# Editing a nanobody against a DUF3310 protein

A tryptophan on one of the target's helices was the most distinctive residue of the site, with the starting nanobody's framework, CDR2 and CDR3 gathered around it. The target was a DUF3310 domain-containing protein from Geobacteraceae. All structures and outcomes here were computational predictions, untested by experiment.

Target sequence: MAKKPSKKQAPEPFMEPESDEHFAYIAGYTSGGAPYGITWEEQEEIERRAVVKNSVTPPEQKEPVSLNDIVQEMQIISDTMTVYFQRSTGKFIMVTDEYKYAAESDAPLDDRPEWEQEIIRETAEFLAKEDNGDNVPLPTRYDIHEYAIMERFCFTVENHKIANDLFRSIAGKGAFRRFKETLHRHGIEKSWYAYKDEAYKEIAREWCEDHGITWQD

Starting nanobody: QVQLVESGGGLVQAGGSLRLSCAASGRISSSYALAWFRQAPGKEREFVAAVSWDGKTFYADSVKGRFTISRDNAKNTVFLQMNSLKPEDTAVYYCAAVALSLLPNPPDDGAYWGQGTQVTVSS

A model of the two together, with the target as the first chain:
């Protein structure tokens, strides 16, 4: 039985992908009606390369990473950046999309201040270096899904009137601001921040386990 | 909770010197540089200087050669030595913990900010 792509290199919609005896994944059809996509031979090669790559031993972790440090980084991550944990140094490295794009572009940098040119040059060096699993990306905003954490918190609130106010506050545009205002009005801000902190720690712990990262409280 | 507390501001004559200090409470991630920003009345906050966790220093063009940033990792403290001060250096100076990649204009929630210390340079 052919496996669906299990890696998250390209997000697939929740639609069922088409296949046939020649194609593991049909991406579409030509104007003449011929299918194109990934053949079973190509799929096997992709899977074989993944096995070879996974046999490389990543650099050893210098010391256990603090869960609080991971959570601190997760709180500042946006859709326009990636933060990496570097196993070999125990350090976090942030790469914004702006500087990643500048580093990947051939555009001249000489209109930028010298300090900015240096950041872009360092970004280019980081992106070009083969790291053999040294740099592990932290959970993204998609992985964290803060709205879902807010919704789950609402279910924990025993006072039905307060819970209903909270559920209404998270509906639609401006949910974060209304939610915080509602928490303040009912005096339960501390409960929320404690719940959020533990939810972020759970995500961080799973991330560590998934990547073989040793962590400490 | 990272908290940053600035000190060392004051009144000084043009050509003089001041040394600003900023003490950080709490653990600061290696993805953060320690930085100084300044804001004069009626103007936007502007980047002044930053020092990364590994000691690399970065300066705005307007202060390069006159200001020196340094950090003491053991005390979690950053310093700004300001020499050859000019009246246009008059501003509230803010300490920040911020990723270099977010410079020069980090969002307010993309950094930890101090409360600021006033520097006034009289002509």
């Amino acid at each position: 039985m052919a496996k669906k792509p299990s890696k998250k290199q390209a997000p697939e919609p929740f639609m069922e992908p088409e296949s046939d005896e020649h194609f593991a994944y049909i991406a579409g059809y030509t104007s003449g009606g011929a299918p194109y996509g990934i053949t079973w031979e190509e799929q096997e090669e992709i899977e074989r390369r993944a096995v070879v790559k996974n046999s490389v031993t990543p650099p050893e972790q210098k010391e256990p990473v603090s869960l609080n440090d991971i959570v601190q980084e997760m709180q500042i991550i946006s859709d326009t950046m990636t933060v990496y944990f570097q196993r070999s140094t125990g350090k976090f490295i942030m790469v914004t999309d702006e500087y990643k794009y500048a580093a990947e572009s051939d555009a001249p940098l000489d209109d930028r201040p010298e300090w900015e040119q240096e950041i872009i040059r360092e970004t280019a060096e980081f992106l070009a270096k083969e790291d053999n699993g040294d740099n592990v990306p932290l959970p993204t905003r998609y992985d964290i899904h803060e709205y879902a954490i807010m919704e789950r918190f609402c279910f924990t609130v025993e006072n039905h009137k307060i819970a209903n106010d909270l559920f209404r506050s998270i509906a639609g545009k401006g949910a974060f601001r209304r939610f915080k205002e509602t928490l303040h009005r009912h005096g339960i801000e501390k409960s929320w921040y404690a719940y959020k902190d533990e939810a972020y720690k759970e995500i961080a712990r799973e991330w560590c386990e998934d990547h073989g990262i040793t962590w400490q409280d | 909770q990272v908290q940053l507390v600035e000190s060392g501001g004051g009144l000084v004559q043009a050509g003089g010197s001041l040394r600003l200090s900023c003490a950080a409470s709490g653990r600061i991630s290696s993805s953060y540089a320690l930085a100084w920003f300044r804001q004069a009345p009626g103007k936007e906050r502007e980047f002044v200087a930053a020092v990364s966790w590994d000691g690399k220093t970065f300066y705005a063009d307007s202060v390069k050669g006159r200001f020196t940033i340094s950090r003491d990792n053991a005390k979690n403290t950053v310093f700004l030595q300001m020499n050859s001060l000019k009246p246009e250096d008059t501003a509230v100076y803010y300490c920040a913990a911020v990723a270099l990649s977010l410079l020069p204009n980090p969002p307010d929630d993309g950094a930890y900010w101090g409360q600021g210390t006033q520097v006034t340079v009289s002509s």

Numbering is sequential along each chain and follows no antibody scheme. Besides that tryptophan, Trp115, the target offered a helix carrying Asp69, Gln72 and Glu73, met by CDR1, and a strand from Gly90 to Thr96, touched by all the CDRs. Each candidate was made from the incumbent, the best binder so far, and compared with it.

## Arg27 to Phe and Tyr59 to Asn

Changing Arg27 to Phe in CDR1 and Tyr59 to Asn in CDR2 gave a candidate that ranked lower. Phe27 still lay against the target's Asp69 and kept the backbone hydrogen bond to Gln72, but a neutral ring could not replace arginine's salt bridge with Asp69. Position 59 only grazed the target's Trp115 in either form. The lost charge pair was a plausible cause, although neither edit was tested alone.

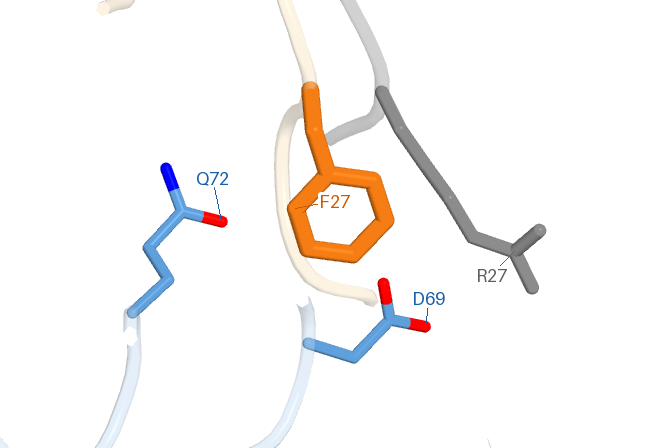
Arg27 to Phe beside the target's Asp69 and Gln72, with the old side chain gray, the new one orange and target residues blue. Only one of the repeated predictions is pictured each time, with dashes for its possible hydrogen bonds; only those that persist from model to model count as bonds in the text.

## Ser29 to Lys and Ser31 to Thr

Ser29 to Lys with Ser31 to Thr, both in CDR1, was far inferior by the score. Both serines had hydrogen-bonded to the target's Glu73, and Ser31 had paired backbone to backbone with its Phe92. The candidate could not be placed reliably on the target. Larger side chains may have crowded this close polar network.

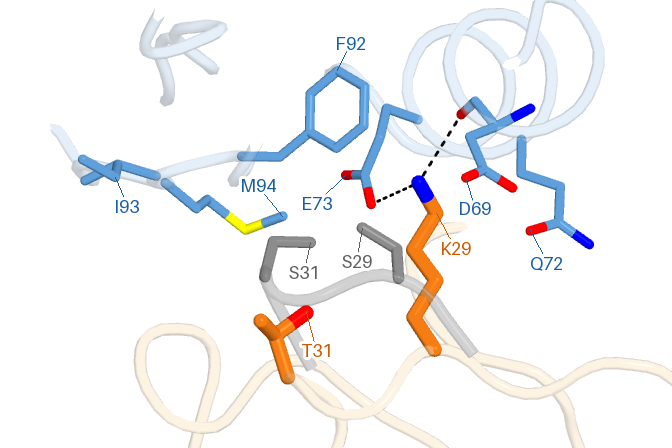
Ser29 to Lys and Ser31 to Thr, near the target's Gln72, Glu73 and Phe92.

## Ala99 to Ser

Ala99 to Ser, in CDR3, was expected to enhance affinity. Both side chains rested on the target's Met94, while elsewhere the binder's Lys56 stopped packing against the target's Glu122. Serine added a hydroxyl with little bulk, but no new hydrogen bond to the target appeared, so the contacts left the gain unexplained. This candidate became the incumbent.

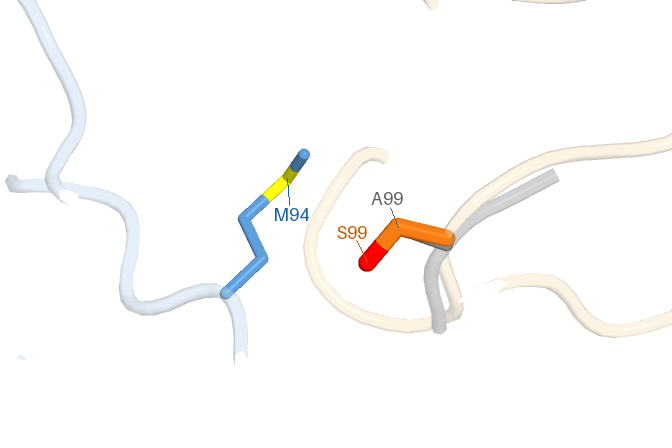
Ala99 to Ser beside the target's Met94.

## Ser30 to Gly

With Ser30 to Gly in CDR1, the design ranked lower. Serine had hydrogen-bonded to the backbone of the target's Phe92, whereas glycine made no lasting contact. Removing the side chain probably cost an anchor on the strand and may also have loosened the loop.

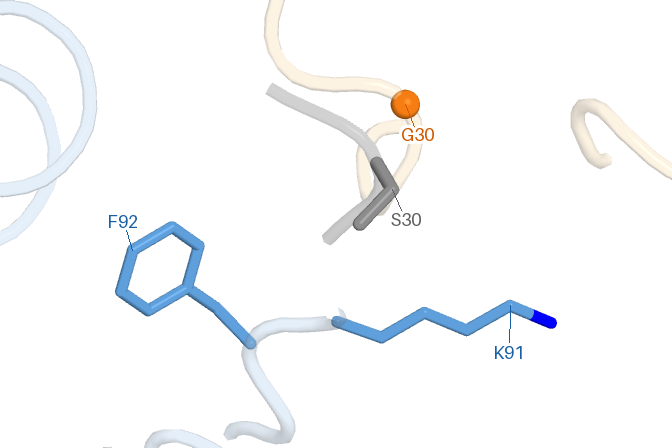
Ser30 to Gly, with the target's Lys91 and Phe92.

## Arg27 to Thr and Ser101 to Tyr

Together, Arg27 to Thr in CDR1 and Ser101 to Tyr in CDR3 were expected to reduce affinity greatly. Thr27 lacked the salt bridge to the target's Asp69. Tyr101 reached the target's Ile119 and Glu122 but gave up serine's hydrogen bond to the Met94 backbone.

Other contacts formed, yet the binder's Ser29 and Ser30 lost their respective hydrogen bonds to the target's Glu73 and Phe92, and its Phe47 left the target's Trp115. Such scattered changes suggested that the whole nanobody had shifted, through either edit or both.

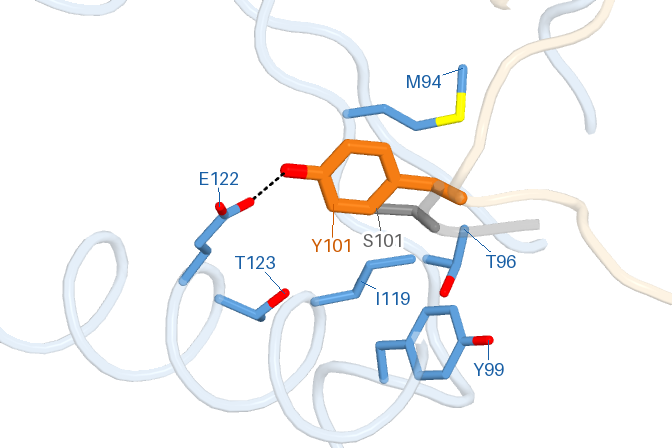
Ser101 to Tyr among the target's Met94, Thr96, Ile119 and Glu122.

## Ser29 to Asn

Ser29 to Asn was inferior by the score. Asparagine kept the hydrogen bonds to the target's Gln72 and Glu73 and added contacts with Asp69, Gln72 and Phe92. However, the binder's Ser30 lost its bond to the strand, and its Trp53 and Phe58 drew away from the target's Lys91 and Glu118, respectively. A richer local network seemed to come at the expense of the wider fit.

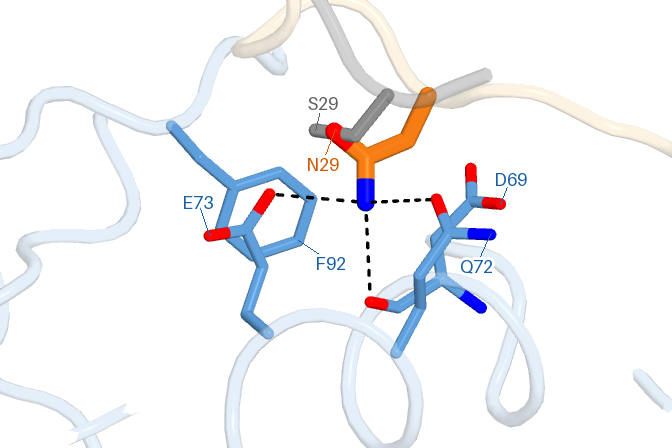
Ser29 to Asn, with the target's Asp69, Gln72, Glu73 and Phe92.

## Phe58 to Trp

The candidate carrying Phe58 to Trp in CDR2 ranked far lower. Phenylalanine had nestled against the target's Trp115 and Glu118, and no trustworthy arrangement of the complex emerged after the edit. The broader, fused ring was perhaps the wrong shape for the space beside this helix.

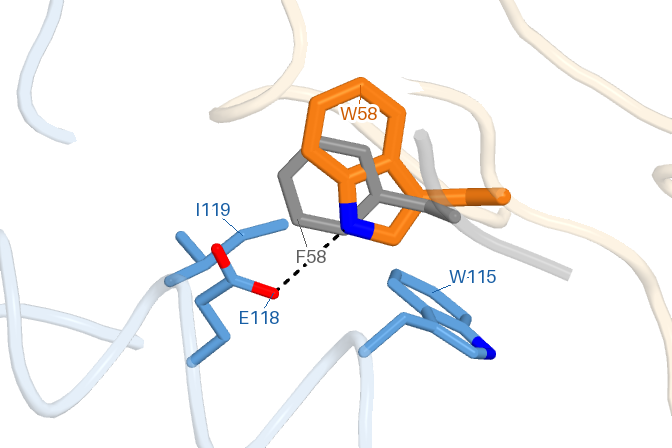
Phe58 to Trp next to the target's Trp115, Glu118 and Ile119.

## Trp53 to Asp and Phe58 to Tyr

Trp53 to Asp with Phe58 to Tyr, both in CDR2, was superior by the score. Where tryptophan had simply leaned on the target's Lys91, Asp53 formed a salt bridge with it. Tyr58 kept the packing against the target's Trp115 and Glu118, extended it to Ile119, and hydrogen-bonded to Glu122.

Each edit gave a charged target residue a polar partner, so either could have accounted for the gain. Both joined Ser99 in the new incumbent.

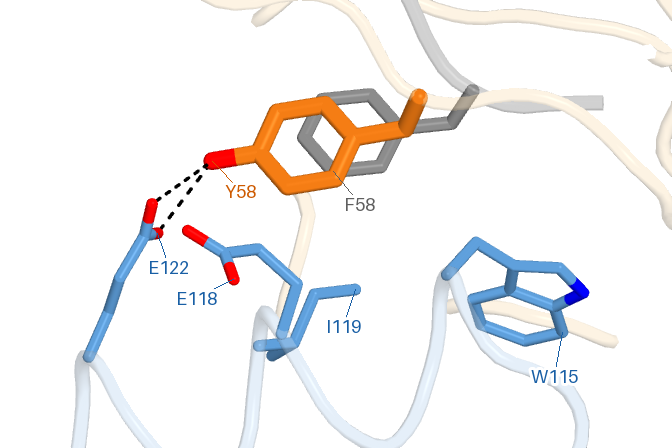
Phe58 to Tyr, with the target's Trp115, Glu118, Ile119 and Glu122.

## Ser99 to Val

Ser99 to Val was expected to reduce affinity. Valine still touched the target's Met94, but the binder's nearby Ser101 lost its packing there and its backbone hydrogen bond to the target's Thr96. The branched side chain may have displaced CDR3, and new contacts made by the binder's Ser29 and Ser101 apparently did not compensate.

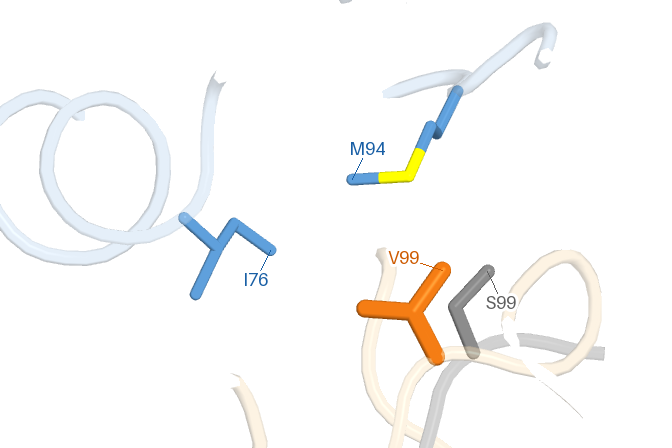
Ser99 to Val near the target's Ile76 and Met94.

## Ser30 to Asp

Changing Ser30 to Asp lowered the design's rank. Serine had packed against the target's Lys91 and bonded to the Phe92 backbone, while aspartate only brushed Lys91 despite their opposite charges. The binder's Ser29 and Ser31 also lost hydrogen bonds to the target's Glu73, although Ser31 gained one to the strand. Like glycine, aspartate lacked a hydroxyl to donate a hydrogen bond, a likely shared weakness.

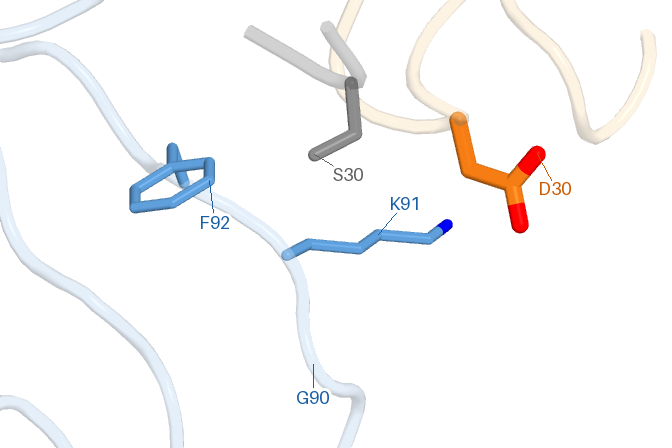
Ser30 to Asp alongside the target's Gly90, Lys91 and Phe92.

## Ser99 to Leu

Ser99 to Leu was far inferior by the score. Serine had fitted against the target's Met94, but the leucine candidate had no dependable predicted placement. Taken with valine, this suggested a tight space in which the penalty grew with side-chain size.

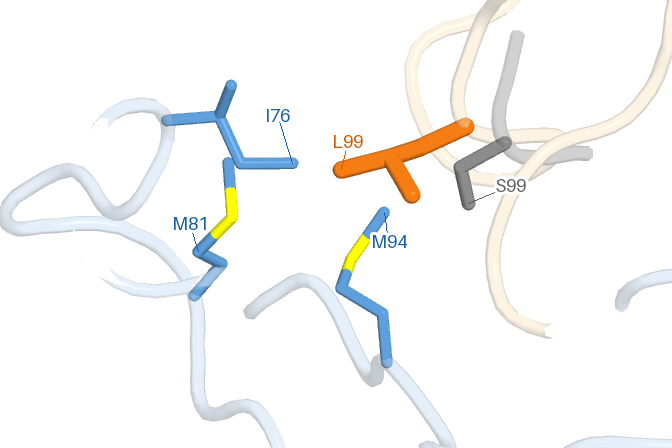
Ser99 to Leu, with the target's Ile76, Met81 and Met94.

## Ser29 to Gly and Ser31 to Lys

Combining Ser29 to Gly and Ser31 to Lys was expected to reduce affinity sharply. The edits removed the hydroxyls that had bonded to the target's Glu73, and the resulting complex was too uncertain to interpret. Lysine could in principle have paired with that glutamate, but may have been too long for a position held against the strand. Its effect could not be separated from the glycine's.

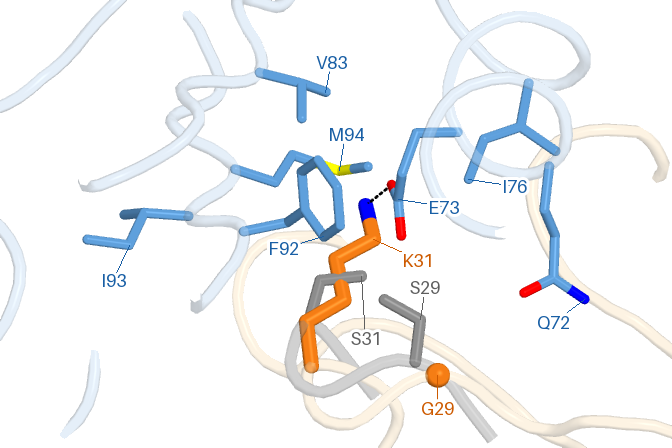
Ser29 to Gly and Ser31 to Lys near the target's Gln72, Glu73, Ile76 and Phe92.

## Leu100 to Asp

Leu100 to Asp, in CDR3, ranked far lower. Leucine had made a hydrophobic contact with the target's Ile119, and the edited nanobody could not be positioned with confidence. A carboxylate was probably costly to bury there, and the target's nearby Glu122 may have repelled it.

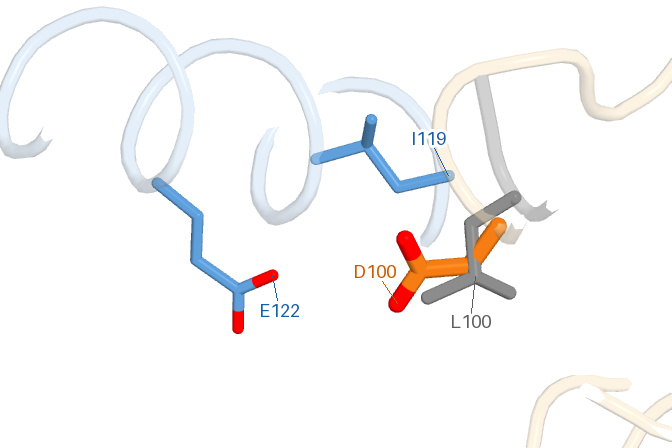
Leu100 to Asp beside the target's Ile119 and Glu122.

## Pro104 to Gly

Pro104 to Gly, also in CDR3, left the ranking essentially unchanged. Proline had rested on the target's Trp115, which glycine only skimmed. The salt bridge from the binder's Lys64 to the target's Glu114 disappeared, as did some contacts of the binder's Ser101, while new packing formed on the target's Ile93, Thr96 and Tyr99. Gains and losses may have balanced. The incumbent kept its proline.

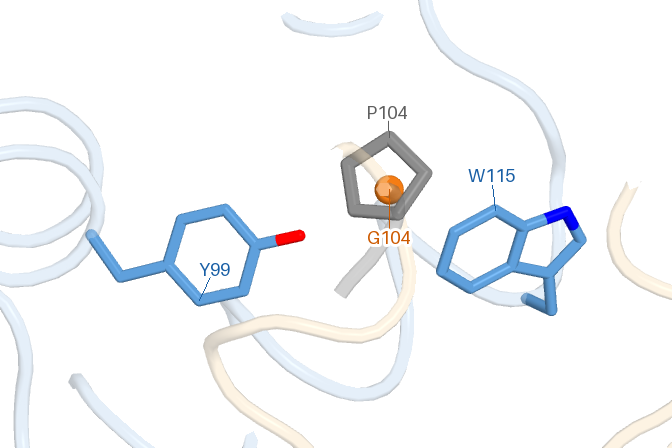
Pro104 to Gly, with the target's Tyr99 and Trp115.

## Tyr32 to Phe

The candidate with Tyr32 to Phe in CDR1 ranked higher. In the incumbent, tyrosine had packed against the target's Ile76, whereas phenylalanine also met Gln72 and Glu73. The binder's Val2 and Ser29 gained packing on the same helix, and its Arg27 lost packing on the target's Asp69 but kept the salt bridge. Shedding the hydroxyl plausibly let the ring settle closer. The edit was kept.

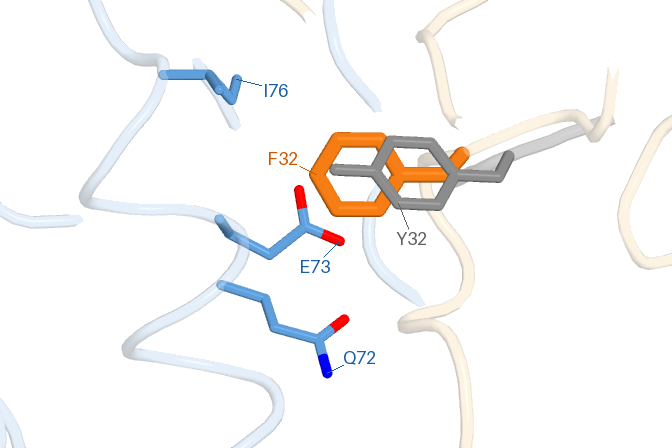
Tyr32 to Phe beside the target's Gln72, Glu73 and Ile76.

## The resulting design

The best design overall combined Tyr32 to Phe, Trp53 to Asp, Phe58 to Tyr and Ala99 to Ser. It ranked far higher than the starting nanobody, and its interface was predicted with confidence.

Final sequence: QVQLVESGGGLVQAGGSLRLSCAASGRISSSFALAWFRQAPGKEREFVAAVSDDGKTYYADSVKGRFTISRDNAKNTVFLQMNSLKPEDTAVYYCAAVSLSLLPNPPDDGAYWGQGTQVTVSS

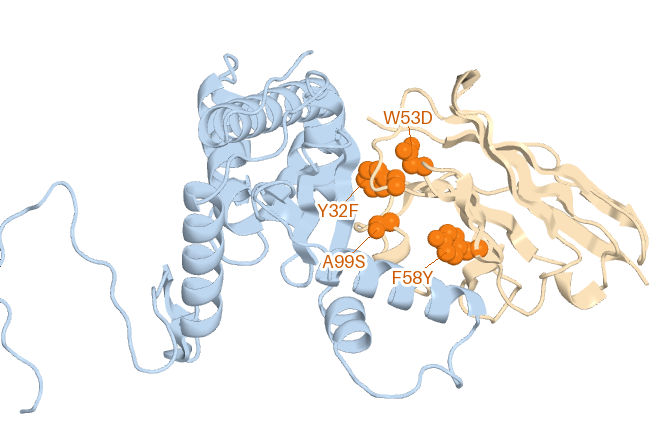
The whole final complex, with the target pale blue, the binder pale orange and side chains that differ from the start as orange spheres.

## What this target wanted from a binder

In CDR1, the predictions favored small hydroxyl side chains at positions 29 to 31, bonded to the target's Glu73 and the backbone of its Phe92. These were flanked by an arginine at 27, paired with the target's Asp69, and a plain aromatic ring at 32, against the same helix.

In CDR2, they favored aspartate at 53 opposite the target's Lys91 together with tyrosine at 58 spanning its Trp115 and Glu122, a preference shown only for the pair. In CDR3, they favored a small serine at 99 against the target's Met94 and a hydrophobic residue at 100 against its Ile119. The best design also retained Ser101 along the strand, while position 104 tolerated glycine.

The predictions argued against bulk at binder position 99, tryptophan at 58, an acid at 100 and replacement of the CDR1 serines. Candidates lacking Arg27 also ranked lower, although each carried another edit. Added contacts alone did not ensure higher predicted affinity, particularly when hydrogen bonds to the target's strand were lost in exchange.